Side-chain swaps in a minibinder against a Bacillaceae NUDIX domain-containing protein

The target, a NUDIX domain-containing protein from Bacillaceae: MIIFGEKEANISYTWRPGVYGIVFNEKKDQIALIQTEDGKYFLPGGGLENGESHSECLLREGIEEMGMVLELGDFIGSAQRYFFSTKDRKHYLVEGHFYSGKIKGRAGDPTEPGHFLRWTATEEAVARLFQEHQSWAVERALMMGKNVTSS

The starting design, an 85-residue minibinder: DRRYVPLEVLVRDAEGNVSRRRTRVFRTRGPVPIRVFVYREVNGRERSYAYEVEVYLSDLRRGRPLRVRLRNRPGNLATAEVSLV

Co-folded model of the target and the binder:
């Protein structure tokens, strides 16, 4: 499992596993990103809660953040990232599990305030994403798509 | 009427590790951000370091790589060469 960021010595890190979807539009020239009010971009997804499966997590987060029913597709990869949350005043080791995601339907309006769905060109998404391990996952997904016909 | 510009970005870190990314960017007059991952082994584990390269397409010349010094978010130094493909 690849690691981003640096572990600080003598710091206790809280482990946070989460599930994220890389959701292409029908033409596969855009990816669904979530923009927060501070202008930062993230993949749809978030931390695992209450013993939920990866599929249940992505379904819940898709409804909350973009108002869509997301089905978990092919596994793309997993990565960890060390970071400090100024909001929580805590050091985290986040662990993203990244899947292709498929929109199965609209569930309604998103319930998470300050989150805005932005269909983003695939060529721009890697640089646009705030977190390095999420942009790595998108890059990996794009490379897997290009190599699909290779035998 | 091409909407995209094909680019190649080569990043060399302070330890001599090299990563090369070929990509397309949307043609624009503003700054174009490109992210490149450099990989190295640290204490028996593979690590990835993301570097962000920002260029104006108007600064690029065919046959002349644009050279940029970089510092990523953790403070790691690298150099980049950005080329028109």
């Amino acid at each position: 499992m690849i690691i981003f960021g640096e572990k600080e010595a003598n710091i206790s890190y809280t482990w946070r596993p989460g599930v994220y979807g890389i959701v292409f539009n029908e033409k596969k020239d855009q990816i669904a990103l979530i923009q927060t009010e501070d202008g930062k971009y993230f993949l749809p997804g978030g931390g695992l809660e209450n013993g939920e499966s990866h599929s249940e997590c992505l379904l819940r987060e898709g409804i909350e953040e973009m108002g869509m029913v997301l089905e978990l597709g092919d596994f793309i990869g997993s990565a960890q990232r060390y970071f400090f949350s100024t909001k929580d005043r805590k050091h985290y080791l986040v662990e993203g599990h990244f899947y292709s995601g498929k929109i199965k339907g609209r569930a309604g309006d998103p319930t998470e305030p300050g989150h805005f769905l932005r269909w983003t060109a695939t060529e721009e998404a890697v640089a646009r994403l705030f977190q390095e391990h999420q942009s790595w996952a998108v890059e990996r997904a794009l490379m897997m798509g290009k190599n699909v016909t290779s035998s | 009427d091409r909407r995209y510009v094909p680019l190649e970005v080569l990043v060399r870190d302070a330890e001599g590790n090299v990563s090369r990314r070929r990509t397309r960017v949307f043609r624009t007059r503003g700054p174009v951000p490109i992210r490149v991952f450099v990989y190295r082994e640290v204490n028996g584990r593979e690590r990835s370091y993301a570097y962000e390269v920002e260029v104006y397409l108007s600064d690029l010349r065919r046959g002349r790589p644009l050279r940029v010094r970089l510092r990523n978010r953790p403070g790691n130094l690298a150099t980049a060469e950005v080329s028109l493909v």

The site comprised the target's N-terminal segment, M1 to E6, its strand residues Q80 and R81, and a stretch of helices and loop from E123 to E139. It offered hydrophobic side chains, exposed backbone and several glutamates, which the binder met mostly with its strands. All structures and binding outcomes here were computed, and none was measured at the bench.

The first step, Y4S, F26L and Y49E in the binder, was expected to lower affinity sharply from that of the start. No reliable complex emerged. Y4 had rested against target E123, F26 had grazed target E124, and Y49 had hydrogen-bonded to target E6. Lost aromatic surface or a new negative charge near that E6 could each have contributed.

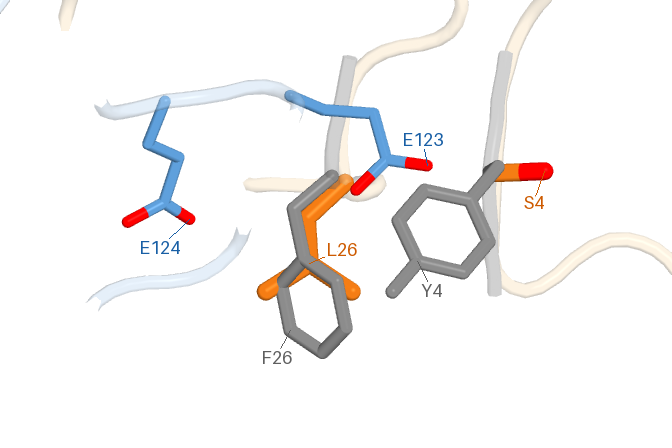
Y4S and F26L laid onto the earlier pose near target E123 and E124, with old side chains gray, new ones orange and target residues blue. Dashes in these pictures mark polar contacts in a single prediction; the text follows the consensus of the predictions, so the two can differ.

Next, R35S, R47I and A50N greatly lowered predicted binding and left the binder's placement uncertain. R35 had hydrogen-bonded to target S135 and the backbone of target V126 and L129, R47 had formed a salt bridge with target E6, and A50 had sat against target E132. Neither serine nor isoleucine has arginine's reach or charge, though no one swap could be blamed.

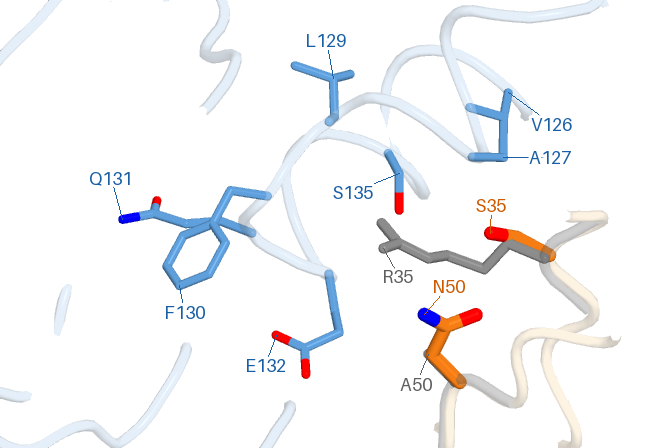
R35S and A50N on the earlier pose, with target V126, L129, E132 and S135.

E46Y seemed to leave modelled affinity far lower, with no dependable pose. E46, on the binder's fourth strand, had only brushed target I2 and I3, so its contacts did not explain the size of the loss.

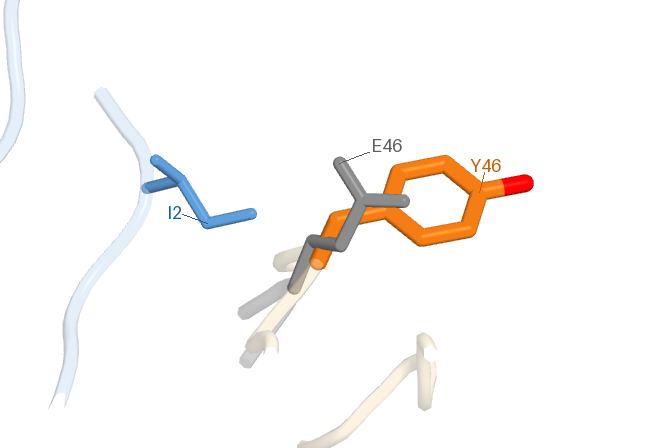
E46Y on the earlier pose, beside target I2.

Y4H, R21S and R24N together were predicted to weaken binding severely, and the binder found no clear seat. Besides changing the ring against target E123, the step removed two salt bridges from the second strand, R21 to target E139 and R24 to target E123. These acids probably favored positive partners.

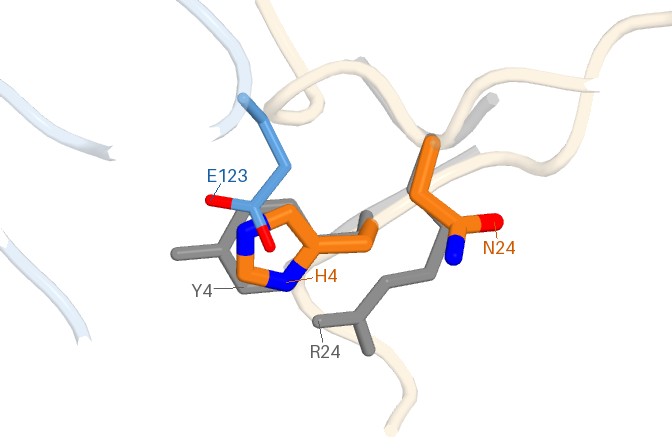
Y4H and R24N on the earlier pose, near target E123.

With R35W present, the binder's hold was expected to loosen greatly, and its position became doubtful. This swap tested the third-strand arginine alone. A guanidinium group can donate hydrogen bonds in several directions, whereas tryptophan has one donor on a rigid ring and probably could not serve both target S135 and the nearby backbone.

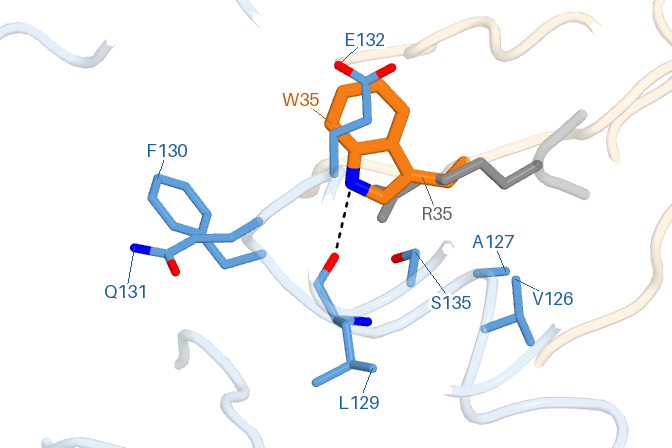
R35W among target V126, A127, L129 and S135.

Predicted binding after R35L, Y49F and A50L was far worse than that of the best design so far, still the start, and no convincing complex formed. Leucine could not make R35's hydrogen bonds, phenylalanine lacked a hydroxyl for target E6, and L50 may have crowded target E132.

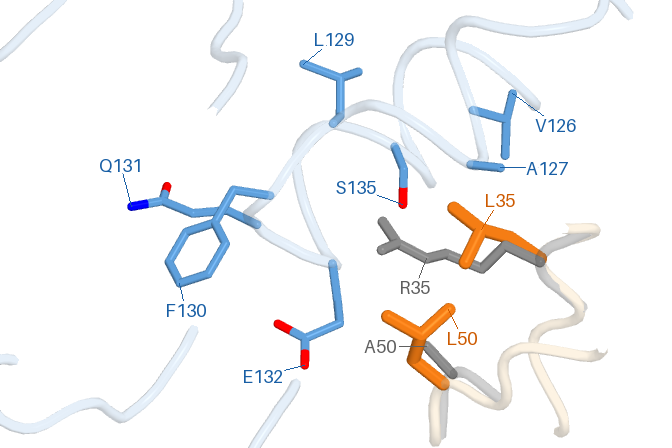
R35L and A50L on the earlier pose, with target V126, L129, E132 and S135.

R24H was expected to lower affinity steeply, and left no settled pose. Histidine is shorter than arginine and mostly uncharged, so the likely cost was the salt bridge with target E123.

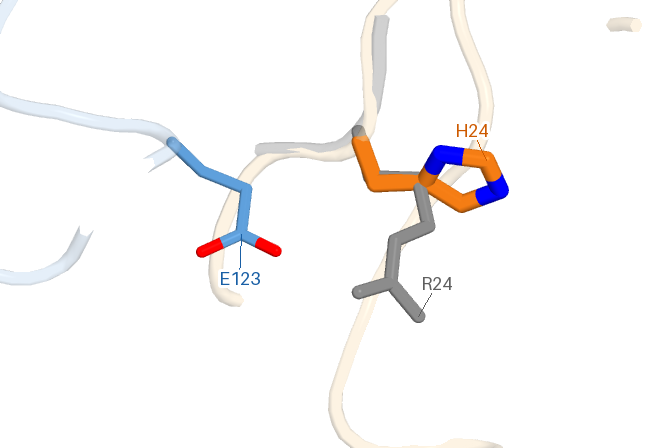
R24H on the earlier pose, facing target E123.

In the following step, R24L, N43D and R71P cut computed binding heavily, again without a trustworthy complex. N43 and R71 had made no lasting contact with the target. Losing R24's charge beside target E123 may have been enough, although a proline in the fifth strand could also have disturbed the fold.

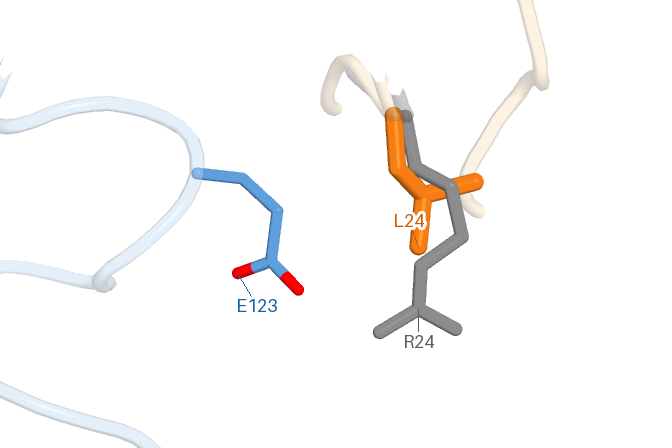
R24L on the earlier pose, next to target E123.

S48F appeared to leave predicted affinity much lower and the docking unresolved. S48 had nestled against target I2 and F4 while its backbone hydrogen-bonded to that of target I3. With the two main chains so close, there was probably little room for a ring.

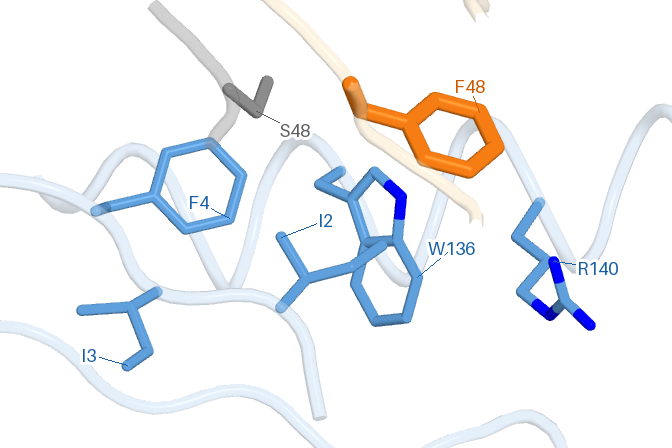
S48F with target I2, I3, F4, W136 and R140.

R47K strengthened predicted binding by a large margin and was carried forward in the new best design so far. Lysine did what arginine had done, lying against target I3, hydrogen-bonding to the backbone of target G5 and pairing with target E6. Elsewhere, binder R35 gained a hydrogen bond to the backbone of target A127. Such similar contacts did not fully explain so large a gain.

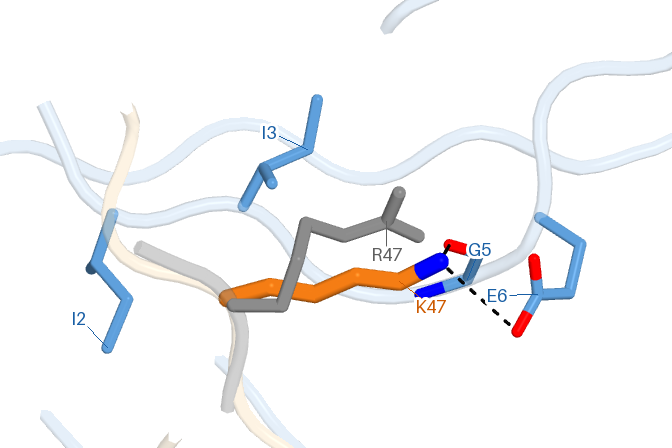
R47K alongside target I2, I3, G5 and E6.

With R45P, E46D and R73L added, the modelled hold loosened drastically and no credible pose remained. R45 had touched target I3 and hydrogen-bonded to target Q80 and the backbone of target M1. E46 had paired its backbone with target I3, and loop residue R73 had bonded to the backbone of target F130. Proline may have distorted the pairing strand, but its effect was not isolated.

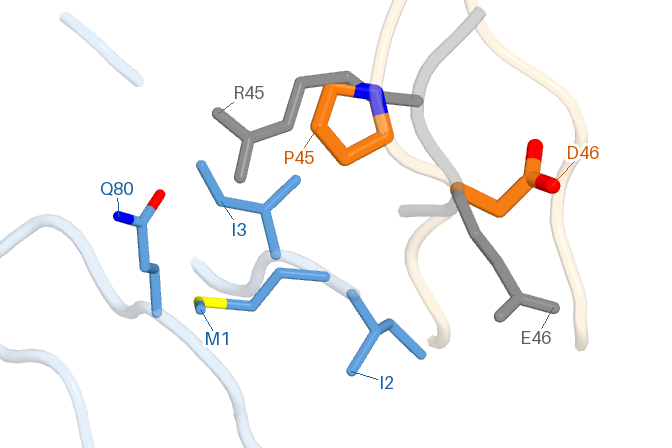
E46D and R45P on the earlier pose, with target M1, I2, I3 and Q80.

Computed binding after R35E, F37Q and E46I was far worse than that of the best design so far, with no assured placement. Glutamate put an acceptor where R35 had donated hydrogen bonds, and glutamine put a polar group where F37 had packed against target F4, S135, W136 and E139. Either could have hurt, as could the change beside target I2.

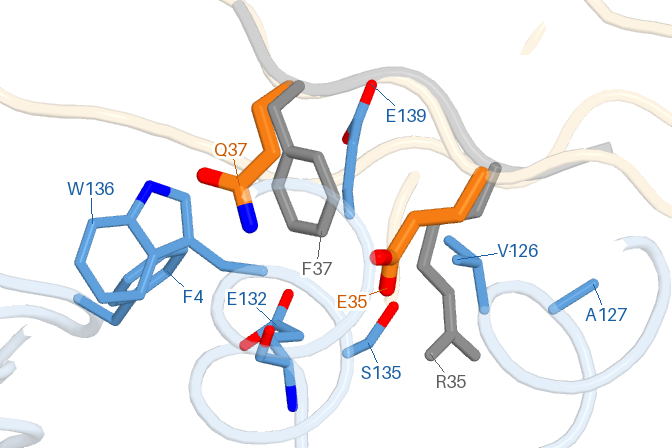
F37Q and R35E on the earlier pose, with target F4, V126, S135, W136 and E139.

R21K, K47R and S48G were expected to raise affinity, and this variant became the best design so far. K21 kept the salt bridge to target E139 but no longer packed against it. The restored R47 held target I3 and E6 without the bond to target G5. G48 gave up packing on target I2 and F4 yet kept its backbone bond to target I3. Binder P74 came to rest on target E6, while Y49 lost its bond there. Glycine may have eased a tight fit, but none of these swaps was tested alone on this background.

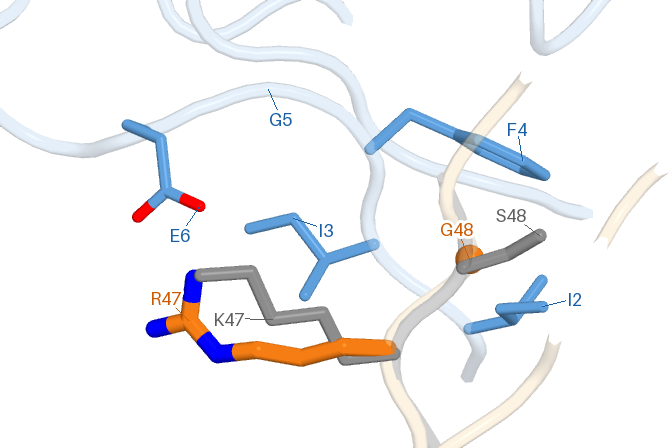
K47R and S48G along target I2 to E6.

F37D then lowered predicted binding greatly, leaving the complex undefined. The ring had lain among target F4, E132, S135, W136 and E139. Aspartate probably both emptied this aromatic patch and repelled the flanking glutamates.

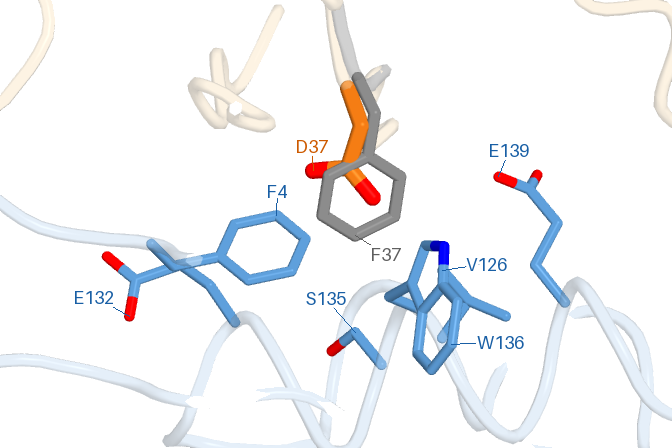
F37D on the earlier pose, among target F4, E132, W136 and E139.

R73I seemed to leave modelled affinity lower. R73 had been close to the like charge of target R81, and isoleucine made no persistent contact. Removing a repulsion would ordinarily help, so the contacts did not account for this result.

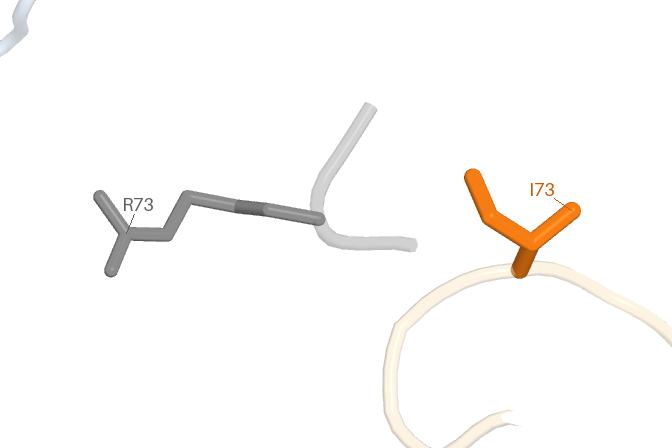
R73I, with the old binder laid onto the new pose and no target residue near enough to draw.

R2N, R45H and G48Y were predicted to weaken binding greatly. Position 2 had no regular target contact before or after, while H45 lost the links to target M1, I3 and Q80. Y48 packed against target I2 and F4, but the backbone bond to target I3 disappeared. Binder Y49 regained target E6, whereas Y39 lost target I2 and W136, and R35 slipped off target A127. As with S48F, a ring here may have pushed the chains apart.

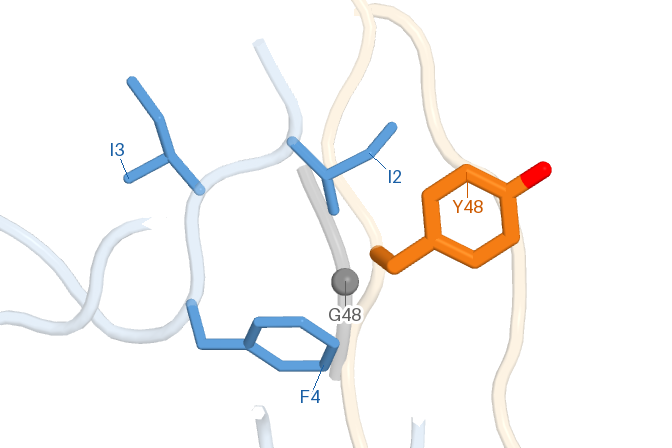
G48Y against target I2, I3 and F4.

With S19T, F26R and R45V in place, the binder's hold was expected to loosen. Position 19 remained without a stable contact, and R26 gained packing and a salt bridge with target E124. V45 still touched target I3 but lost the hydrogen bonds to target M1 and Q80, a loss that plausibly outweighed the new charge pair.

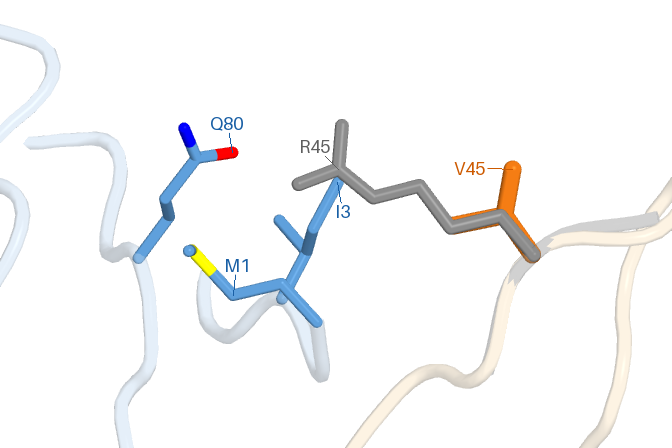
R45V with target M1, I3 and Q80.

Predicted binding after R2L, R35F and R45W was far worse than that of the best design so far, and the binder could not be placed with any certainty. Binder R2 had made no consistent contact. Phenylalanine could not supply R35's hydrogen bonds to target V126, L129 and S135, and tryptophan was unlikely to bridge target M1 and Q80 as R45 had. Either loss could have contributed.

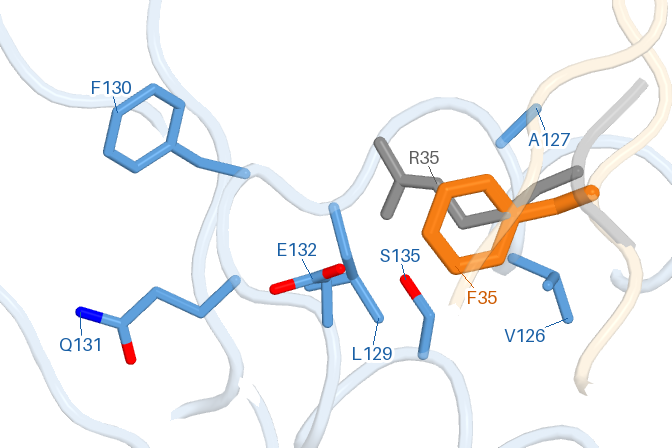
R35F among target V126, A127, L129 and S135.

The best design overall came from the step with R21K, K47R and S48G. Because position 47 had returned to arginine, it differed from the start only by R21K and S48G. Its predicted binding was far better than the start's, and its interface was modelled with confidence.

Its sequence: DRRYVPLEVLVRDAEGNVSRKRTRVFRTRGPVPIRVFVYREVNGRERGYAYEVEVYLSDLRRGRPLRVRLRNRPGNLATAEVSLV

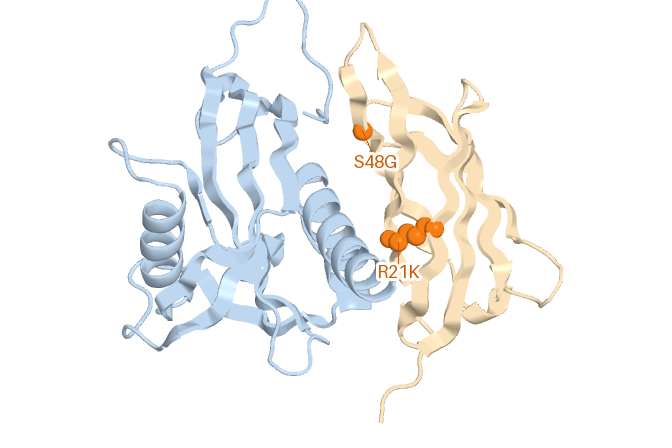
The whole final complex, with the target pale blue, the binder pale orange and the changed positions, R21K and S48G, as orange spheres.

The predictions favored a binder whose fourth strand lay closely along the target's N-terminal segment, with binder positions 46 and 48 bonded to the backbone of target I3. That meant a small residue at 48, glycine in the best design, and no aromatic ring at either position. On the third strand, they favored arginine at 35 for the target backbone around V126 and L129, and phenylalanine at 37 against target F4 and W136. Every variant that replaced either was predicted to bind far worse.

Around this core, the predictions favored positive binder residues opposite the target's acids: arginine at 24 for target E123, and lysine or arginine at 21 and 47 for target E139 and E6, respectively. Arginine also looked worth keeping at 45, though it was only replaced alongside other swaps, and at 73, though the reason was unclear. The changes to avoid were added bulk where the backbones paired, a polar or acidic residue in the aromatic patch, and the loss of long hydrogen-bond donors.